# A nanobody interface with a DinB family protein

The target was a DinB family protein from Alphaproteobacteria, and the binder was a nanobody of 118 residues.

Target sequence: MKAYMRMMAGYNHWANTRLLEDCTGLSDEEYHRNLAAYYRSIHGTLDHLLLADMIWLVRLYGEGEAFDTFDMTLTEDLASLKAERDILDARLIAYIDQVTEGELLQPIRYRTILNPVVIQQPIGAALVHVFNHQTHHRGQVHAFLTMLGRKPRALDLIHFQRESGLGMAA

Starting nanobody: QVQLVESGGGLVQPGGSLRLSCAASGFTFSDHFMTWVRQAPGKGPEWIAVIFRGGFSYRTDSTKGRFTISRDNAKNTLYLQMTSLKPEDTALYYCAKLIPGSFAIDYRGPGTQVTVSS

Structure prediction before any mutation:
Amino acid sequence: MKAYMRMMAGYNHWANTRLLEDCTGLSDEEYHRNLAAYYRSIHGTLDHLLLADMIWLVRLYGEGEAFDTFDMTLTEDLASLKAERDILDARLIAYIDQVTEGELLQPIRYRTILNPVVIQQPIGAALVHVFNHQTHHRGQVHAFLTMLGRKPRALDLIHFQRESGLGMAA
Amino acid sequence: QVQLVESGGGLVQPGGSLRLSCAASGFTFSDHFMTWVRQAPGKGPEWIAVIFRGGFSYRTDSTKGRFTISRDNAKNTLYLQMTSLKPEDTALYYCAKLIPGSFAIDYRGPGTQVTVSS
């Protein structure tokens, strides 16, 4: 289990780096343009990913008291977003480097904000959600870039696997 | 040696205003998310507002727009402008720096008391 989590953390950072580099050609207006998407814009979608990951990292690290809401804007522009994204990717990699196979089977407990119930699930399953959620929204942004006339690079996991050797047979 | 020192609290009448200040030292202030939290006697901590590195901020609905968080990175100072104060705003107000990449508190100050009564 841990080996696949390391692969997904490496992939996550690799994909974020590529996608954000491919956003650098956008004007400020294009980056913030309301595309009628679920989180409105490229900015809104990427900012949502930061917020979601910060909330999950508080839970995973057991950081105690935290300001916890899903309805806020964290960053003003792409440069600020990239700086925050790099910090979160590094924290996620560091968490997975420390976690044991046994700990991945252990429960994590947290409260939801909108409907304050206690949720309990294995840490490994929570990490799968974190990576799946990232891939879901990166796919949206990749599509938005093509709709704006850009040619973003492929983000397929298999490209990362072949390049890095992670997830490949010995 | 992270230090956060709040000031500007005191006794004020209902409807009054106060400006709280938080002097920061021992870390690169401009690189950190900062927050104001209040705690009334016998109650748990209540998050008021957070301000991000780029100056964007979020505040809770509980203050209904009466409180504004701001920062001056050149002076390493965090502010809370409070207006239309009510007796229920009586609390210990403290500032805190957040863990980089997190909404969790890394360090908090000792706080400044705000008392709203006639």
């Amino acid at each position: 289990m841990k080996a696949y989590m390391r692969m997904m953390a490496g992939y996550n950072h690799w994909a974020n780096t590529r996608l954000l580099e491919d956003c650098t050609g956008l004007s400020d207006e294009e980056y913030h343009r309301n595309l009628a998407a679920y989180y409105r814009s490229i900015h809104g979608t990427l900012d949502h990913l930061l917020l979601a990951d910060m909330i999950w990292l508080v839970r995973l690290y057991g950081e105690g008291e935290a300001f916890d809401t899903f309805d806020m804007t964290l960053t003003e522009d792409l440069a600020s977003l990239k700086a925050e994204r790099d910090i979160l990717d590094a924290r996620l990699i560091a968490y997975i480097d420390q976690v044991t196979e046994g700990e991945l089977l252990q429960p994590i407990r947290y409260r939801t904000i909108l409907n304050p119930v206690v949720i309990q699930q294995p840490i490994g399953a929570a990490l799968v959600h974190v990576f799946n959620h990232q891939t879901h929204h990166r796919g949206q942004v990749h599509a938005f870039l093509t709709m704006l006339g850009r040619k973003p690079r492929a983000l397929d996991l298999i490209h990362f696997q072949r390049e890095s050797g992670l997830g490949m047979a010995a | 040696q992270v230090q956060l020192v709040e000031s500007g609290g005191g006794l004020v009448q209902p409807g009054g205003s106060l400006r709280l200040s938080c002097a920061a030292s021992g870390f690169t202030f401009s690189d950190h998310f900062m927050t104001w939290v209040r705690q009334a006697p016998g109650k748990g901590p209540e998050w008021i507002a957070v301000i991000f590195r780029g100056g964007f901020s979020y505040r809770t609905d509980s203050t209904k727009g009466r409180f504004t968080i701001s920062r001056d990175n050149a002076k390493n100072t965090l502010y809370l402008q409070m207006t239309s104060l009510k007796p229920e705003d009586t609390a210990l107000y403290y500032c805190a720096k957040l863990i980089p990449g997190s909404f969790a508190i890394d360090y908090r100050g000792p706080g400044t008391q705000v008392t709203v009564s006639s």

The target's site combined helical residues, including M54, E84 and R91, with a loop running from E63 to E76. The nanobody covered it with all three complementarity-determining regions (CDRs), while its framework residue W47 lay against target A66 and F67. Numbering is sequential along each chain, not an antibody scheme.

All structures and binding outcomes here were computed rather than measured. Each mutant was made from, and compared with, the parent sequence, meaning the best design up to that point.

## CDR3 and neighbouring CDR1

G101Y replaced a CDR3 glycine whose backbone formed a hydrogen bond with target R91. For this mutant, predicted binding was far lower, and no reliable pose emerged. Glycine has no side chain, so it may have allowed a close approach to the target's helices that tyrosine blocked.

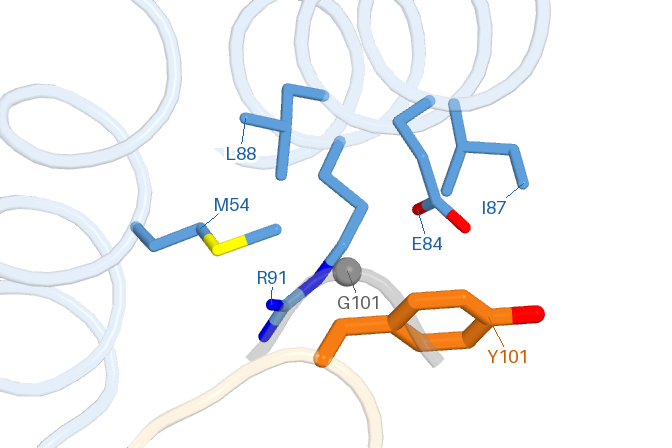
G101Y near target M54, E84 and R91, with the old residue in gray, the new side chain in orange and target residues in blue. Here and below, any dashes link polar atoms that lie close in one sampled model; the text goes by what most predictions agree on, which may be fewer bonds.

I99K and P100S were made together in CDR3, where I99 had rested against target E63 and P100 had grazed target I87 and R91. Checked computationally, the pair looked like a downgrade. The binder's placement became uncertain, leaving no evidence that the lysine paired with the glutamate. Lost packing or lost proline rigidity could have been responsible.

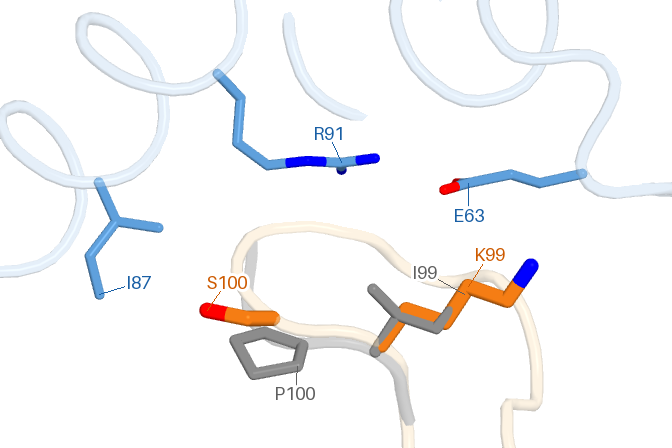
I99K and P100S with target E63, I87 and R91.

F103R changed the CDR3 ring that sat among target L51, M54, I55, F67, M72 and L74. The modelled interface appeared far worse than that of the parent sequence, with no dependable bound arrangement. This hydrophobic patch probably offered nothing to compensate for burying a charge.

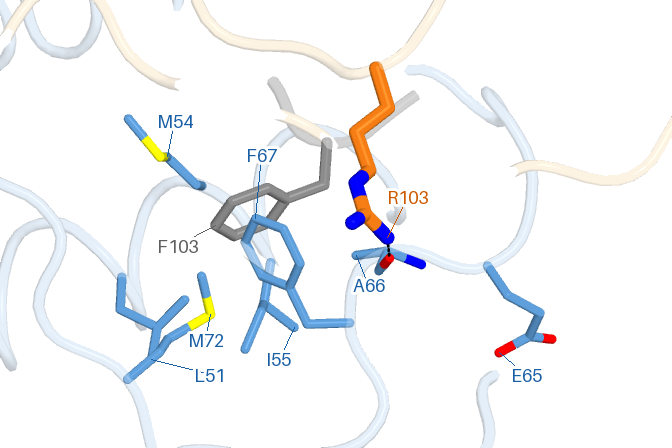
F103R among target L51, M54, I55, F67 and M72.

A104T altered a CDR3 alanine that touched target E63. For this mutant, association was predicted to be less favored than for the parent sequence. Its contacts could not be assigned, but a branched side chain may have been awkward so near the target loop.

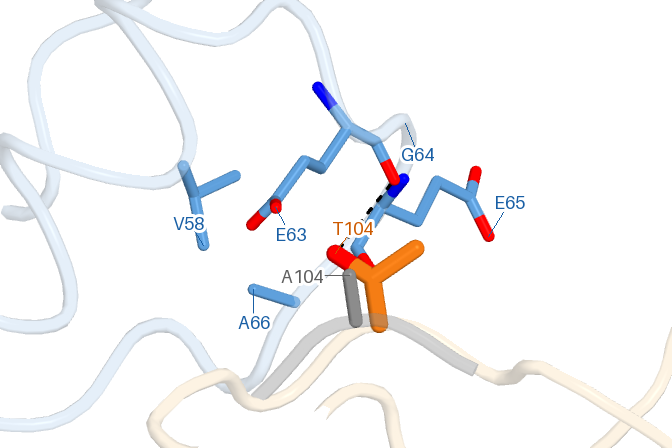
A104T beside target V58, E63, E65 and A66.

In CDR1, F33I replaced a ring lying against target M54 and E84. Computed binding was lower, and the mutant had no trustworthy pose. Isoleucine is also hydrophobic, so the loss may have reflected shape, with a branched group substituting poorly for a flat ring.

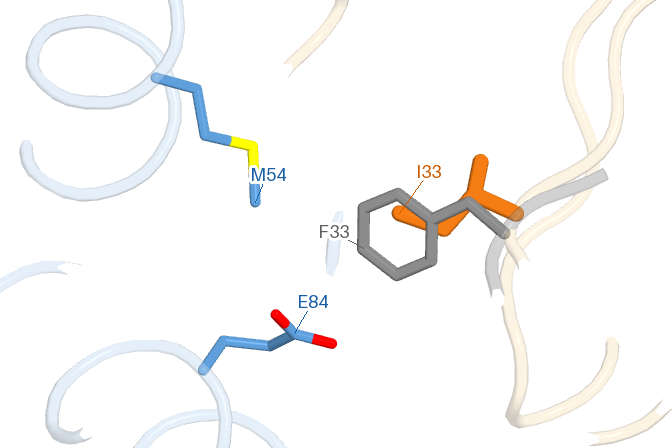
F33I with target M54 and E84.

G101F put phenylalanine at the binder position whose backbone bonded to target R91. In the calculation it looked like a large downgrade, without a credible placement. The resemblance to G101Y suggested that tyrosine's hydroxyl had not been the main difficulty.

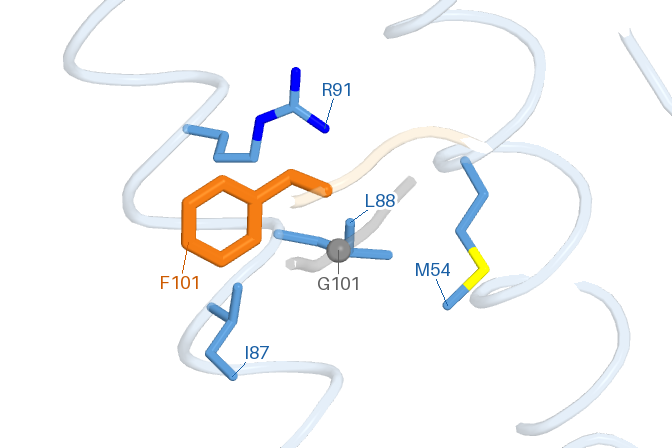
G101F near target M54, I87, L88 and R91.

G101Q exchanged the same glycine, the partner of target R91, for a flexible polar residue. The predicted interface was far poorer than the parent sequence's, and its geometry was unresolved. Aromatic and polar replacements had fared alike, pointing to limited room or a backbone conformation that suited glycine.

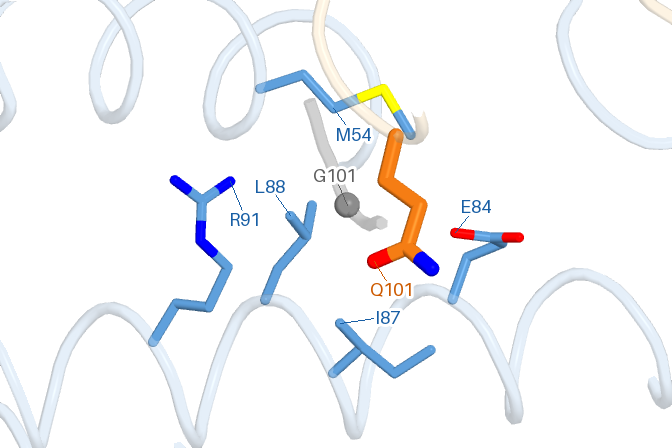
G101Q near target M54, E84, I87 and R91.

G101D and S102W together changed the CDR3 residues that hydrogen-bonded to target R91 and E63, respectively. Modelled association was disfavored relative to the parent sequence, and no clear pose was found. The loss was smaller than for the single glycine substitutions. Attraction between aspartate and target R91 might have softened it, but the two substitutions' effects could not be separated.

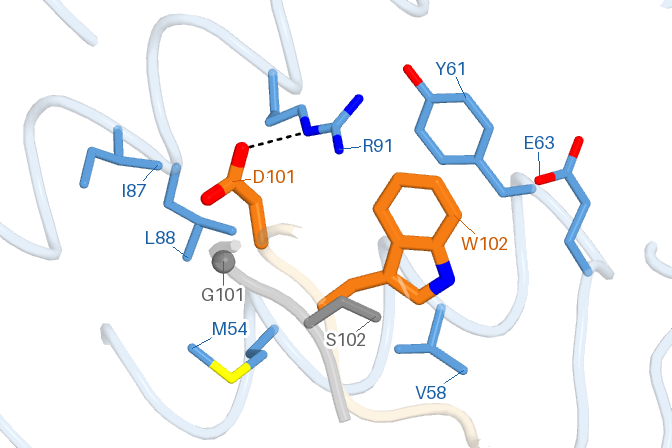
G101D and S102W with target M54, V58, E63 and R91.

## CDR2 and CDR3 around target E84 and F67

R53K replaced the CDR2 arginine that formed a salt bridge with target E84. Expected binding was lower, and the complex could not be placed with confidence. Since lysine kept the positive charge, arginine's longer reach and its ability to make paired hydrogen bonds probably mattered.

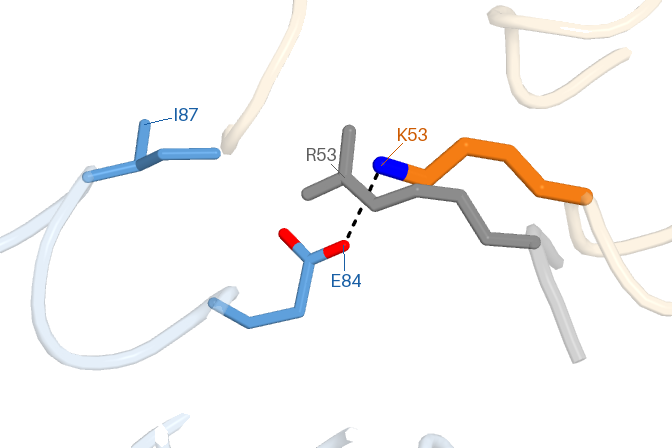
R53K with target E84 and I87.

Y58G removed a CDR2 side chain that lay across target F67, T69 and M72. Evaluated computationally, it looked like a step down. No dependable contacts remained to inspect, but glycine would have given up the ring's packing and may have loosened the backbone.

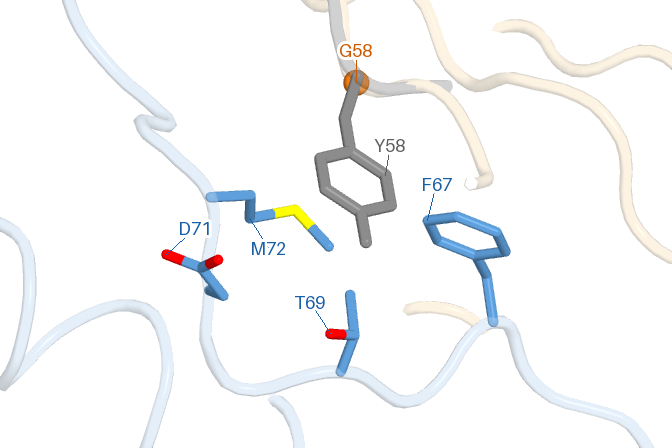
Y58G laid onto the earlier design's pose, with target F67, T69, D71 and M72.

A104N placed an amide where the binder's alanine met target E63. The computed interface was much worse than that of the parent sequence and had no settled geometry. Together with A104T, this suggested little tolerance for larger, more polar side chains here.

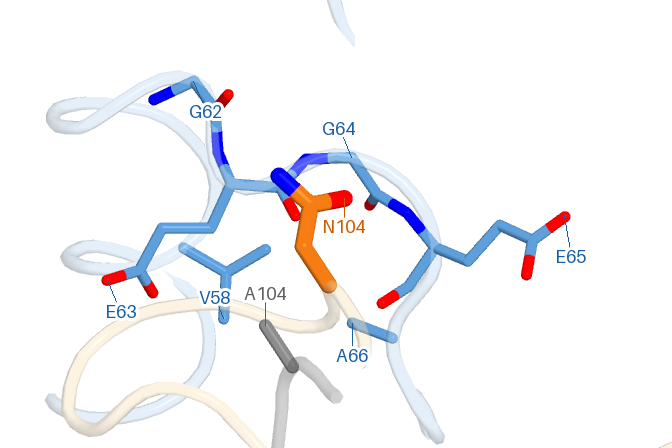
A104N laid onto the earlier design's pose, near target V58, E63 and A66.

Y58H and F103S changed two binder rings at once. The tyrosine had touched target F67, T69 and M72, and the phenylalanine had occupied the hydrophobic patch around target M54 and F67. Predicted association was about on par with the parent sequence, which remained the starting design.

Binder H58 kept only the contact with target M72. Binder S103 lay against target F67 and hydrogen-bonded to its backbone through both side chain and backbone, while binder L98 gained packing on the same residue. These interactions may have offset the lost aromatic contacts, although neither substitution was tested alone.

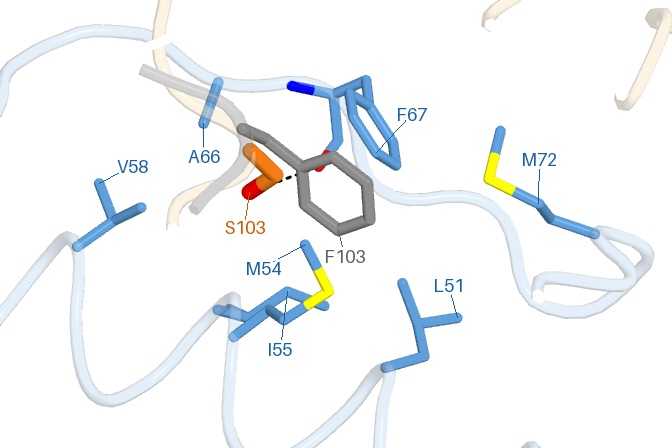
F103S with target M54, A66, F67 and M72.

## The two ends of the target loop

F56I replaced a CDR2 ring that rested on target T73, T75 and E76. For this mutant, predicted binding was higher, and it became the parent sequence. Isoleucine touched the same residues, so the contacts did not explain the gain. A smaller side chain may have fitted this polar stretch more comfortably.

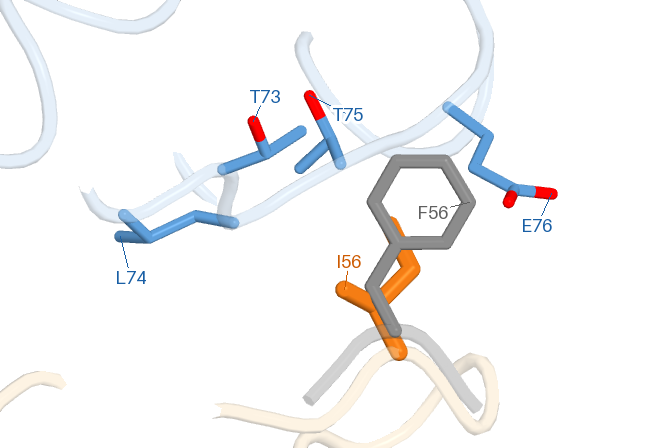
F56I against target T73, L74, T75 and E76.

I99P, made with binder I56 in place, changed the CDR3 residue leaning on target E63. In the model it looked like a downgrade, and it was not kept. Proline made no lasting target contact, although binder W47 gained one with target I113. Lost packing, possibly also a factor in the mutant containing I99K, was a plausible cause, and proline may have distorted CDR3 as well.

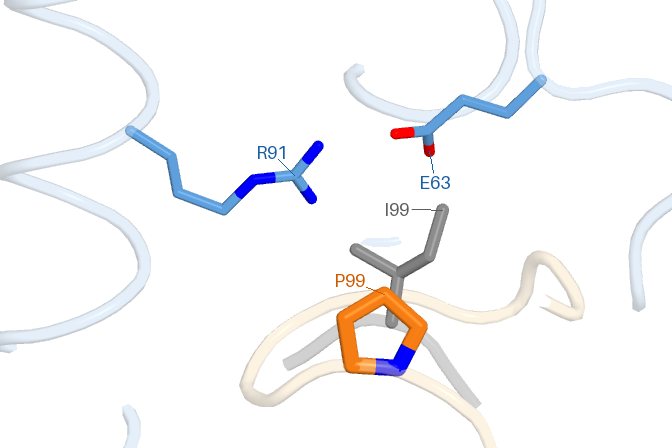
I99P with target E63 and R91.

F33H and I56N were introduced together. Binder F33 had contacted target M54 and E84, and binder I56 had contacted target T73, T75 and E76. The modelled interface appeared better than that of the parent sequence, and both substitutions were carried forward.

Binder H33 only brushed target M54, L74 and E84. Binder N56 hydrogen-bonded to the backbone of target T73, and both packed against and hydrogen-bonded to target E76. These polar contacts offered a plausible explanation, but the histidine, which preserved a flat ring, could also have contributed.

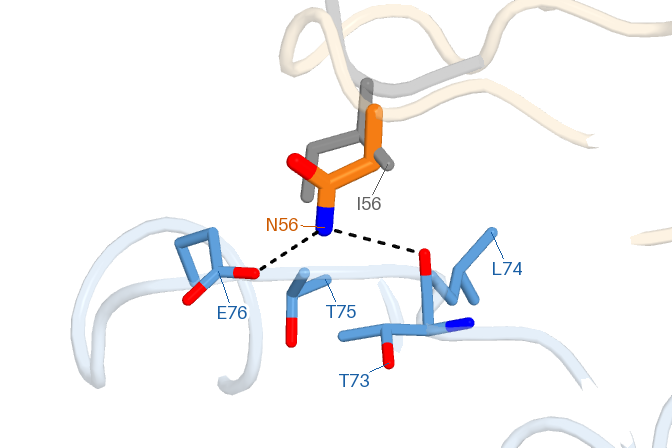
I56N against target T73, L74, T75 and E76.

N56S shortened the binder asparagine that linked the target's T73 backbone and E76. Association was predicted to be strongly disfavored relative to the parent sequence, so asparagine stayed. Serine kept the bond to the target's T73 backbone and touched target M72 and T73, but lost target E76. It was probably too short to reach both hydrogen-bonding partners.

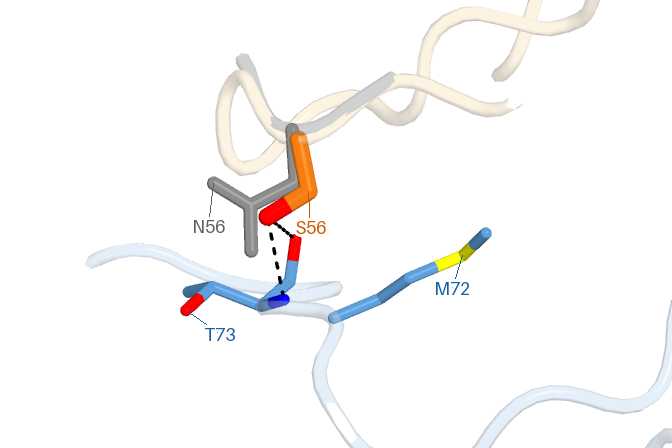
N56S with target M72 and T73, the old binder laid onto the new pose.

## CDR3 between helix and loop

S102R replaced the CDR3 serine that hydrogen-bonded to target E63. Computed binding was far lower, and serine was retained. No convincing pose supported a salt bridge with the glutamate. Arginine may have been too bulky, a reading consistent with the double mutant that contained S102W.

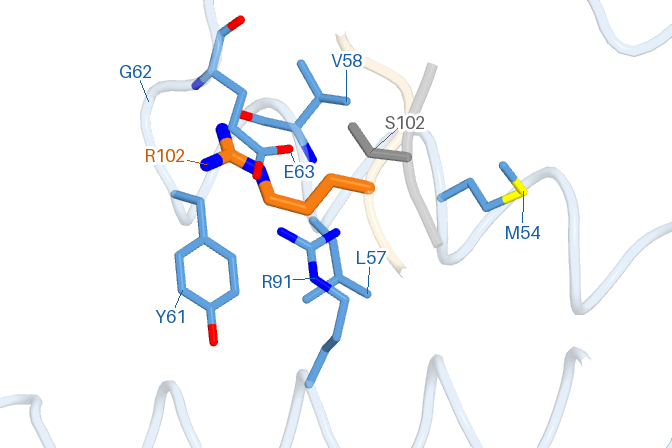
S102R laid onto the earlier design's pose, near target M54, V58, E63 and R91.

F103L changed the CDR3 phenylalanine, which in this parent sequence touched target M54, F67 and M72. Checked computationally, it looked like an upgrade, and it was kept. Leucine held the same contacts, and binder N56 gained packing against target L74. Unlike arginine, leucine preserved the hydrophobic character, and its smaller size may have let the binder settle more closely.

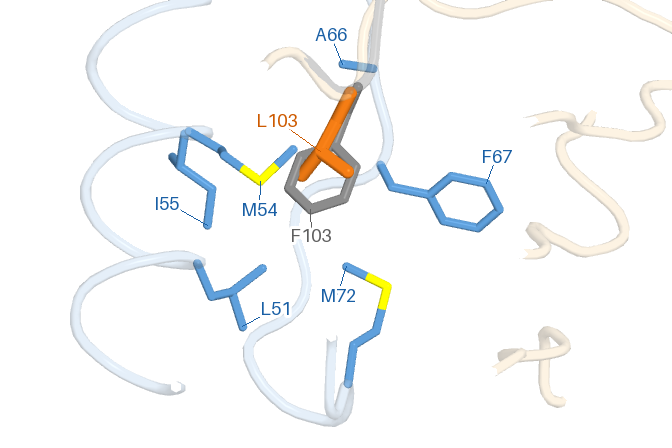
F103L among target L51, M54, I55, F67 and M72.

## The interface as a whole

The best design carried F33H, F56N and F103L, and its predicted binding was far better than that of the starting nanobody, with a confidently modelled interface.

Final nanobody: QVQLVESGGGLVQPGGSLRLSCAASGFTFSDHHMTWVRQAPGKGPEWIAVIFRGGNSYRTDSTKGRFTISRDNAKNTLYLQMTSLKPEDTALYYCAKLIPGSLAIDYRGPGTQVTVSS

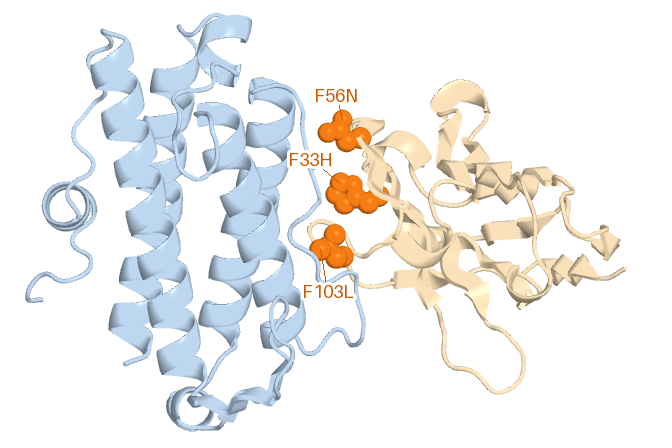
The final complex, with the target in pale blue, the binder in pale orange and the side chains that differ from the start as orange spheres.

The predictions favored a binder with hydrophobic packing around target M54, F67 and M72. Leucine suited binder position 103, whereas arginine did not, and serine only broke even in combination with Y58H. Binder Y58 covered target T69, D71 and M72, and removing its side chain was unfavorable. Binder W47, V50 and F52 also lay against the target loop, though they were never varied.

Around that packing, the predictions favored polar side chains with suitable reach: arginine at binder position 53 for target E84, and asparagine at binder position 56 for target T73 and E76, accompanied by histidine at binder position 33. Shortening the arginine to lysine or the asparagine to serine weakened predicted binding, as did replacing the ring at binder position 33 with isoleucine.

Elsewhere in CDR3, the predictions favored keeping binder I99, S102 and A104 against target E63, and binder G101 against target R91. The changes to avoid most were larger side chains at binder positions 101, 102 and 104, even when their charge seemed to complement the target.